The starting design is a 72-residue minibinder against enamine/imine deaminase.

Target: MSNRINISSGSEWEPKIGYSRAVRIGNQVAVSGTTAPGETLNDQTRAALDTIKAALEEAGASLGDVIRTRMYLRDMSQWEQAALAHGEVFGDIRPATTILEVSSLIDPALLIEIEADAVLS

Starting design: GLLLRRVLENPDGSRWVVLIQRSLRSTPSDPRFVLFEIRYPPGSKRPDDGFVFKRISLEEAERVIREVEAAR

Backbone model:
């Protein structure tokens, strides 16, 4: 029954290794792990959430539809910086959230990667 | 970015973490900030229930910065 929409970031890598910026099937949207540049963990979190917001909007969803976030941090001792940025965006939405420390991200300058799932009503 | 990030360690081993950033709702004519204050009991990696998370005015942000700097 559900139509599938693969939303692209424009990267040539997407078809080569088989990923999308986001995927929508019916009323469900999954946004791929998203990173962004920034000096601090707080800056990178804020920028990554802005990118996620744009991907959701391209899929016809909004931040208000988000039911799940997962935040993957390089350094858990800095979690408050990520929590501050996440809380400002999601304070009224309150998705189910996971925060974990990981040993590496694809680029050593990256401090956080975020994925999000949304369900439209 | 952050206007303030401060970790204050008390003699009993408890910690007070204070963060301030410019709010996404801030405008040039109405500057707004977000305050995040977290307290950790001695030896704990889990915060207690007494944390603060709220949007504050420029005047309030300036007051908190002064209080934190005076606590050094």
């Amino acid at each position: 029954m559900s139509n599938r929409i693969n939303i692209s970031s424009g990267s040539e890598w997407e078809p080569k290794i088989g990923y999308s910026r986001a995927v929508r099937i019916g009323n469900q949207v999954a946004v791929s792990g998203t990173t962004a540049p920034g000096e601090t963990l707080n800056d990178q979190t804020r920028a990554a959430l802005d990118t996620i917001k744009a991907a959701l909007e391209e899929a016809g969803a909004s931040l208000g539809d988000v039911i799940r976030t997962r935040m993957y941090l390089r350094d858990m001792s800095q979690w408050e910086q990520a929590a501050l940025a996440h809380g400002e965006v999601f304070g009224d939405i309150r998705p189910a959230t996971t925060i974990l420390e990981v040993s590496s991200l694809i680029d050593p300058a990256l401090l956080i990667e975020i994925e999000a799932d949304a369900v439209l009503s | 970015g952050l206007l303030l990030r401060r970790v204050l360690e008390n003699p009993d081993g408890s910690r007070w973490v204070v963060l301030i950033q410019r709010s996404l709702r801030s405008t040039p004519s109405d500057p707004r900030f977000v305050l995040f204050e977290i307290r950790y009991p001695p030896g704990s990696k889990r915060p207690d229930d007494g944390f603060v998370f709220k949007r504050i005015s420029l005047e309030e942000a300036e007051r908190v910065i002064r209080e934190v700097e005076a606590a050094r």

The binder lays its β-strands across a mostly helical patch of the target. Binder L19, V34, F36 and F53 gather around target L84, while binder Q21, S23 and the backbone of L24 hydrogen-bond to target E88. Binder Y40 hydrogen-bonds to target W79 and E80. All structures and binding effects here come from computational prediction, not from experiment.

## Candidate 1: L4→F and L24→M

Binder L4, on strand 1, has no steady target contact. Loop residue L24 rests against target R46 and E88. The swaps are expected to strengthen the complex, and this candidate becomes the current lead. M24 keeps those contacts and adds target V89, while F4 stays uninvolved. Methionine's longer reach may help, though neither swap is tested alone.

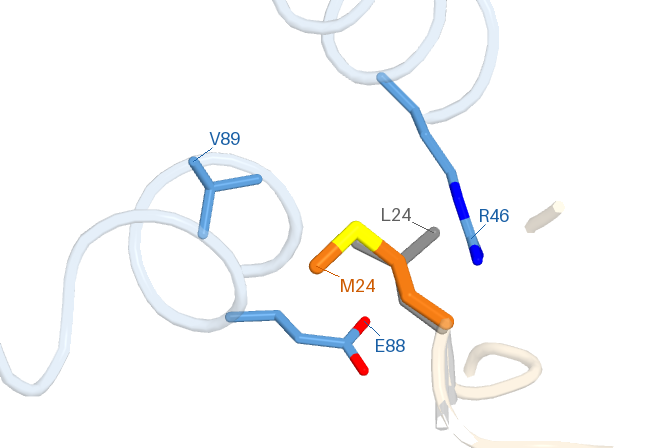
L24→M beside target R46, E88 and V89, with the old side chain gray, the new one orange and target residues blue. Only one of the repeated predictions is pictured each time, with dashes for its possible hydrogen bonds; the text follows the consensus of the predictions, so the two can differ.

## Candidate 2: M24→H and V34→K

Binder M24 touches target R46, E88 and V89, and V34, on strand 3, touches target L84 and E88. This binder is predicted to be much weaker than the current lead. No reliable pose emerges. Both swaps put polar groups where greasy side chains were packing, a plausible cause.

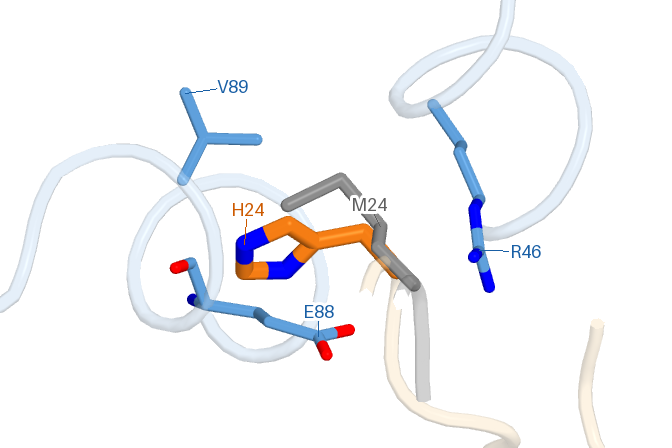
M24→H laid onto the earlier pose, with target R46, E88 and V89.

## Candidate 3: P47→H

Binder P47 sits in a loop and only grazes target W79. With histidine there, predicted affinity falls, and the binding pose becomes uncertain. So light a contact explains little, but proline's rigidity may shape the loop.

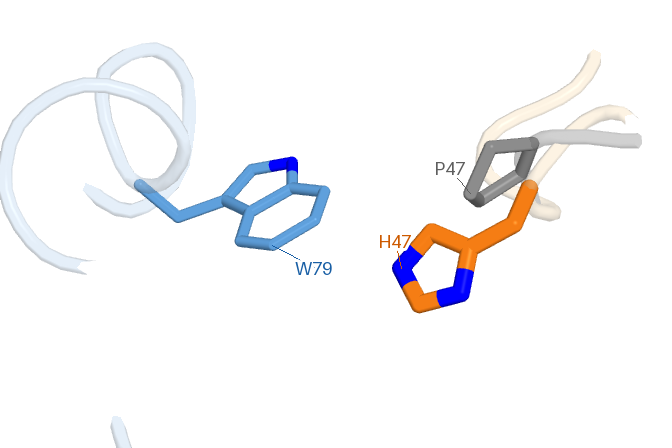
P47→H near target W79.

## Candidate 4: Q21→H and F53→W

Binder Q21, on strand 2, hydrogen-bonds to target N42 and E88 and touches L84. F53, on strand 4, lies against target L84 and G87. The variant is modelled to bind far less strongly than the current lead, with no dependable pose. Either bulkier side chain could crowd the target helix.

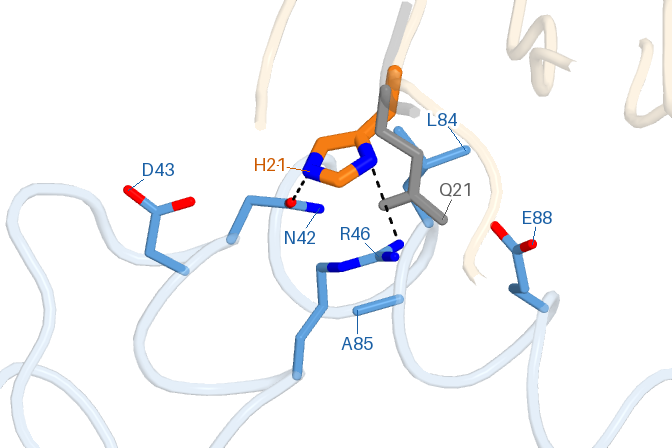
Q21→H among target N42, R46, L84 and E88.

## Candidate 5: F36→L and F53→R

Binder F36, on strand 3, covers target E80, A83 and L84, while F53 covers L84 and G87. In predicted binding, this pair underperforms the current lead. The model cannot place the binder with confidence, perhaps because target L84 loses aromatic cover from both positions.

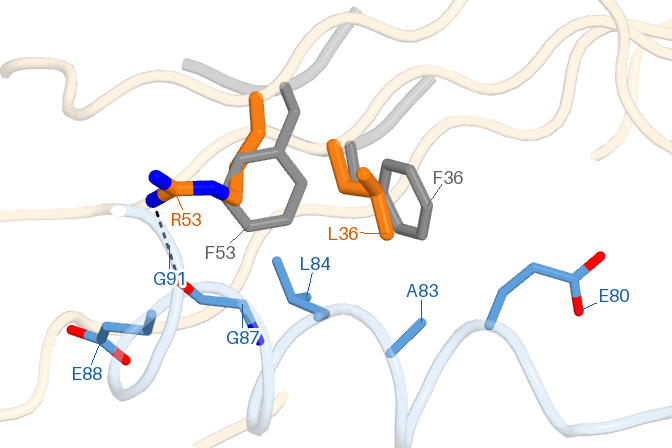
F36→L and F53→R with target E80, A83, L84 and G87.

## Candidate 6: L2→I and R22→V

Binder L2, in the opening loop, touches target N42 and Q81 and makes a backbone hydrogen bond to N42. R22, on strand 2, bonds through its backbone to target R46. The swaps are expected to weaken the complex, and the pose is unresolved. Branching close to the backbone might disturb the opening loop, but the effects cannot be separated here.

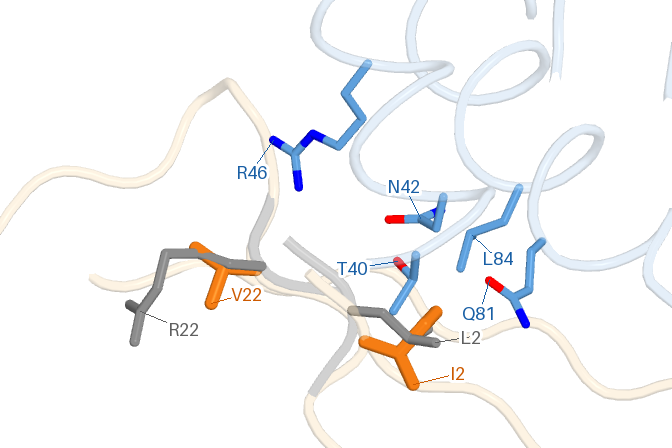
L2→I and R22→V near target N42, R46 and Q81.

## Candidate 7: R5→L and Q21→S

Binder R5, on strand 1, leans on target Q81, and Q21 bonds to target N42 and E88. This binder is predicted to be comparable to the current lead, which stays in place. L5 and S21 only brush the target, while binder F36 gains contact with target W79. The hydrogen bonds of Q21 thus seem dispensable, at least in this pairing.

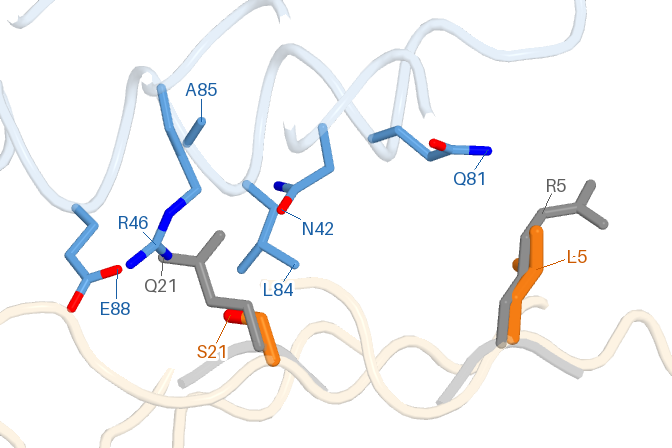
R5→L and Q21→S with target N42, Q81, L84 and E88.

## Candidate 8: Y40→Q

Binder Y40, on strand 3, hydrogen-bonds to target W79 and E80. With glutamine in its place, computed affinity falls sharply and no trustworthy pose remains. Glutamine can also hydrogen-bond, so tyrosine's reach and rigid ring probably matter.

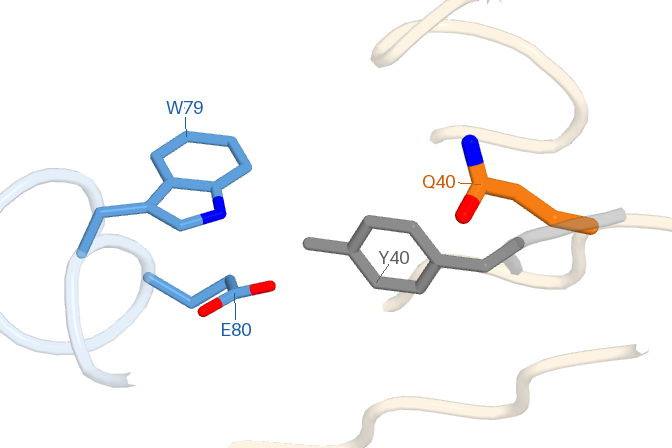
Y40→Q beside target W79 and E80.

## Candidate 9: F36→Y and P47→A

Binder F36 sits against target E80, A83 and L84, and P47 skims target W79. The variant is predicted to bind much less strongly than the current lead. Its placement is uncertain. The added hydroxyl may be buried without a partner, or the loop may loosen without proline.

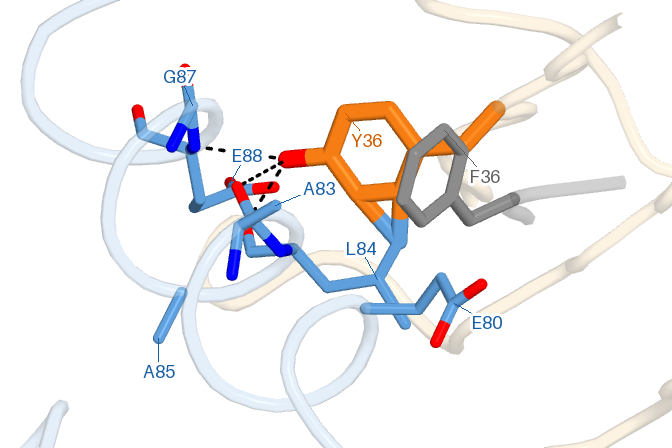
F36→Y among target E80, A83 and L84.

## Candidate 10: L19→F and Y40→T

Binder L19, on strand 2, nestles against target E80, Q81 and L84, and Y40 bonds to target W79 and E80. This pair is computed to underperform the current lead by a wide margin, without a settled pose. Threonine is probably too short to replace tyrosine, and phenylalanine may overfill leucine's space.

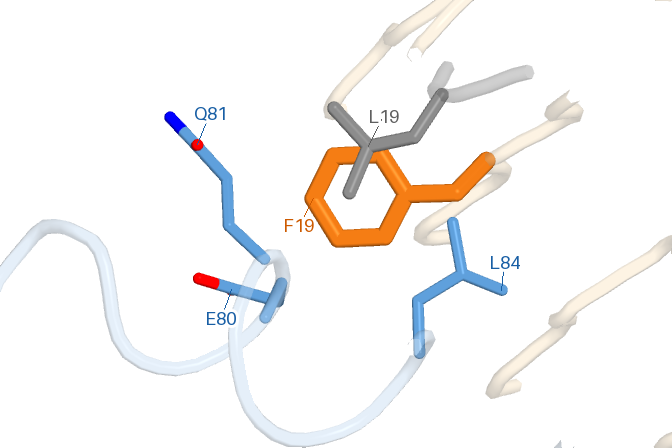
L19→F against target E80, Q81 and L84.

## Candidate 11: Q21→Y and F53→Q

Binder Q21 bridges target N42 and E88, and F53 lies over target L84 and G87. The swaps are expected to weaken the complex greatly. No convincing pose is found. Tyrosine may be too large at binder position 21, while glutamine gives up a flat nonpolar face.

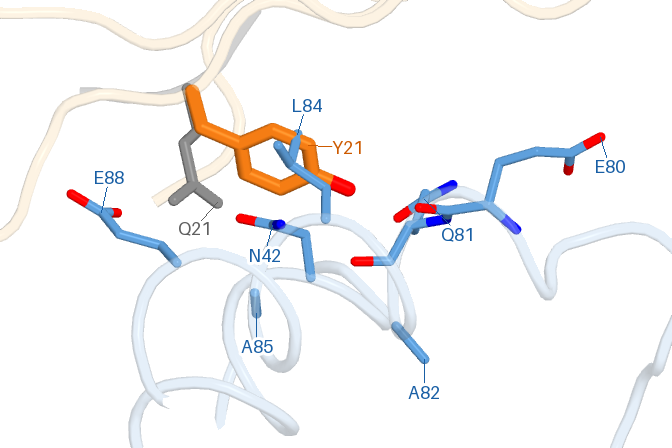
Q21→Y laid onto the earlier pose, with target N42, L84 and E88.

## Candidate 12: R55→K

Binder R55, on strand 4, makes marginal contact with target E88. The lysine binder is predicted to be weaker than the current lead. K55 has no lasting target contact. The charge is unchanged, so arginine's longer reach toward the glutamate may be what counts.

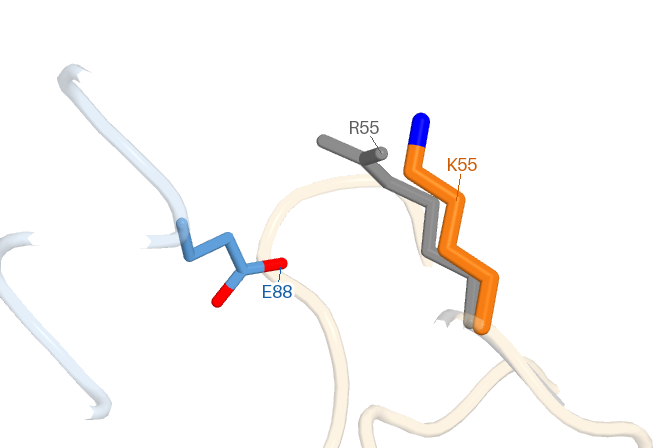
R55→K near target E88.

## Candidate 13: S23→K and F53→I

Binder S23, in a loop, hydrogen-bonds to target E88, and F53 covers target L84 and G87. With these swaps, modelled affinity drops steeply and the pose is in doubt. Lysine may be too long for serine's close bond, and isoleucine may cover the helix less well than a ring.

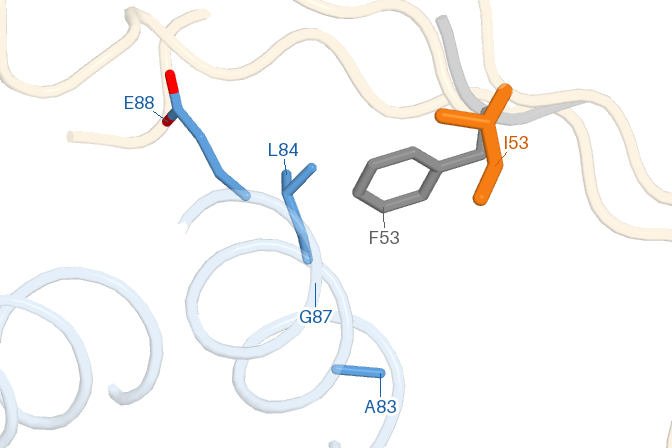
F53→I laid onto the earlier pose, with target L84, G87 and E88.

## Candidate 14: I38→L

Binder I38, on strand 3, touches target E80. The variant is predicted to bind far more strongly and becomes the current lead. L38 keeps that contact and also reaches target W79. Leucine branches farther from the backbone, which likely sets its nonpolar tip against the tryptophan ring.

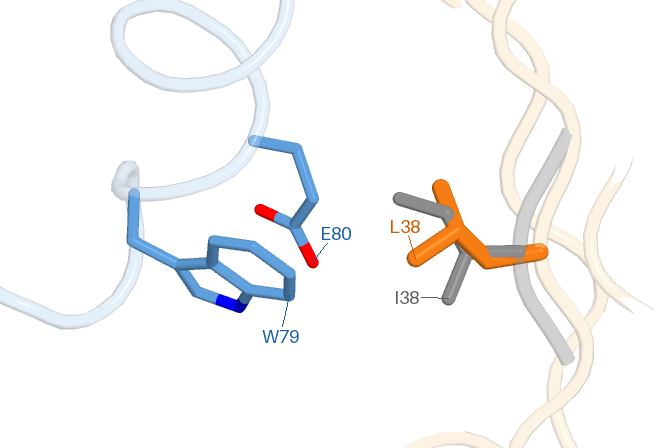
I38→L beside target W79 and E80.

## Candidate 15: M24→R and F36→E

Binder M24 contacts target R46, E88 and V89, and F36 contacts target E80, A83 and L84. In predicted binding, the pair falls far short of the current lead and yields no reliable pose. Like charges could repel at either site: binder R24 near target R46, and binder E36 near target E80.

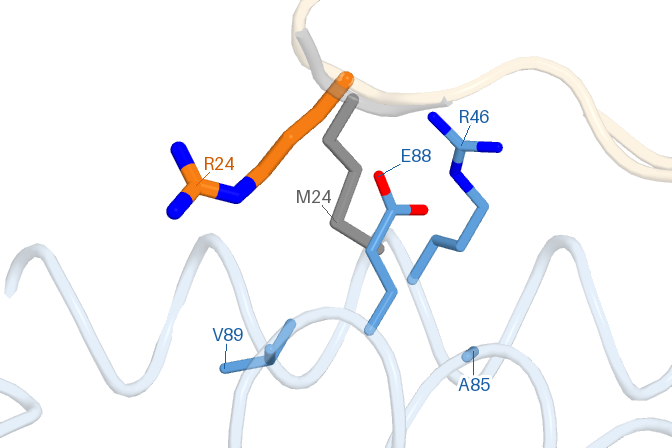
M24→R laid onto the earlier pose, with target R46, E88 and V89.

## Candidate 16: Q21→M

Binder Q21 bonds to target N42 and E88 and touches L84. The swap is expected to weaken the complex severely. M21 packs against target L84, A85 and E88 but loses the hydrogen bonds. Serine was tolerated without them, so the likelier problem is a sizeable nonpolar group pressed into a polar spot.

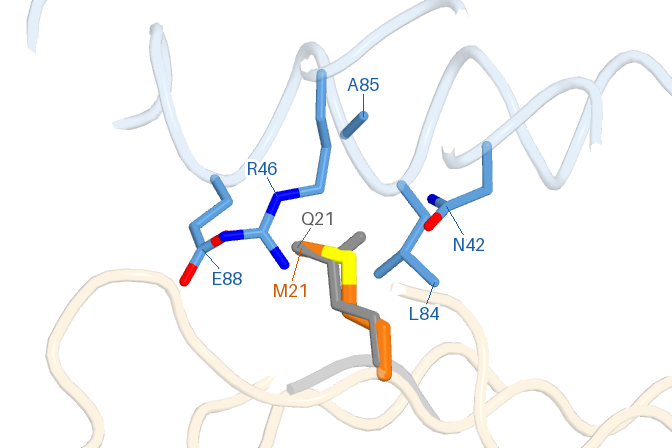
Q21→M among target N42, L84, A85 and E88.

## Candidate 17: R22→Y and F36→L

The backbone of binder R22 bonds to target R46, and F36 spans target E80, A83 and L84. This binder is predicted to be far weaker than the current lead. Y22 loses the bond and only brushes target R46 and E88, while L36 loses target A83. Either loss could contribute.

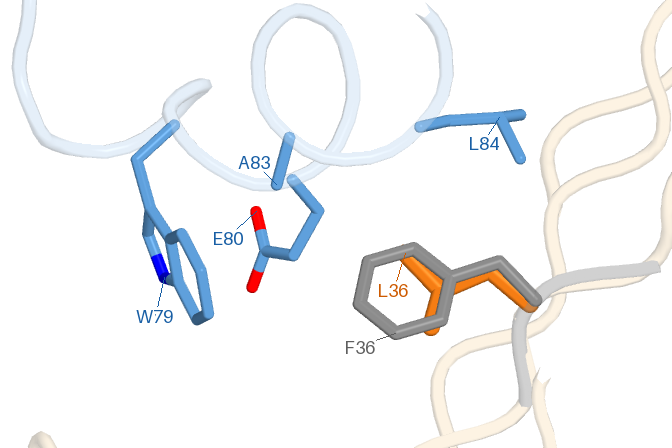
F36→L with target W79, E80, A83 and L84.

## Candidate 18: G1→S and R22→V

Binder G1 lightly touches target N42, D43 and R46, and R22 has its backbone bond to target R46. With these swaps, predicted affinity rises, making this the current lead. S1 and V22 keep the same contacts, which leaves the gain unexplained. Valine suits strands, and the swaps remove a positive charge near target R46; either might help. V22 being tolerated here casts suspicion on L2→I in candidate 6.

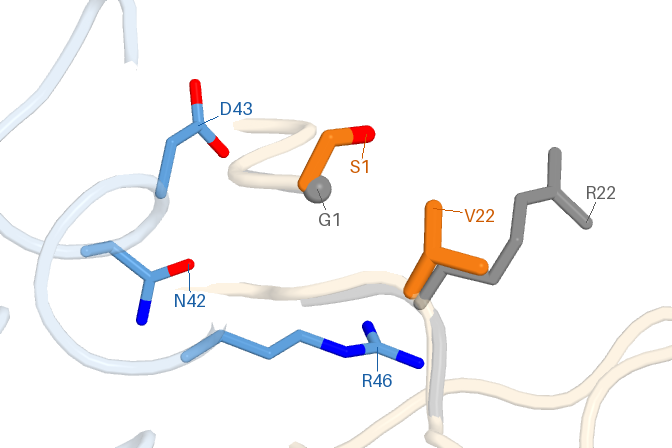
G1→S and R22→V near target N42, D43 and R46.

## The final design

Candidate 18 is the best overall, carrying G1→S, L4→F, R22→V, L24→M and I38→L.

Final design: SLLFRRVLENPDGSRWVVLIQVSMRSTPSDPRFVLFELRYPPGSKRPDDGFVFKRISLEEAERVIREVEAAR

It is predicted to bind far better than the start, with a confidently modelled interface. Binder R55 now forms a salt bridge with target E88, and binder F36, L38 and P47 all pack against target W79.

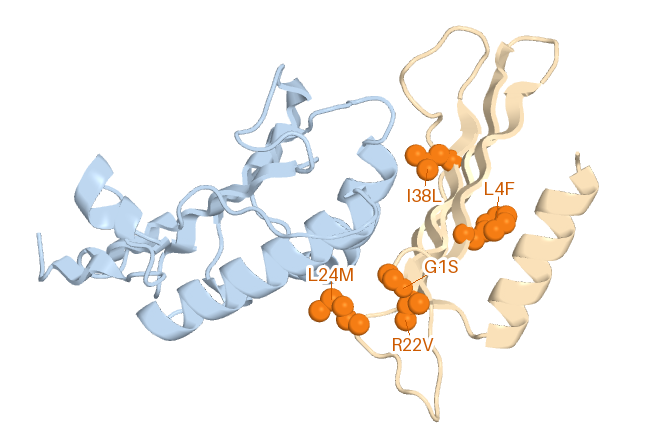
The final complex, with the target pale blue, the binder pale orange and changed side chains as orange spheres.

## What the target wants

The predictions favor close nonpolar cover of the target helix from W79 to V89. Binder L19, V34, F36 and F53 surround target L84. Every candidate replacing either phenylalanine fares worse, though each also carries another swap. Beside target W79 and E80, the model prefers leucine at binder position 38, the clearest single gain, along with tyrosine at 40 and proline at 47.

Around target E88, the predictions favor polar partners: glutamine or possibly serine at binder position 21, serine at 23 and arginine at 55. Methionine at binder position 24 reaches target V89, and position 22 can be valine with its backbone bond to target R46 intact. The changes to avoid appear to be bulky or greasy residues at binder position 21, charged or polar groups in the nonpolar cluster, and shorter replacements for binder Y40 or R55.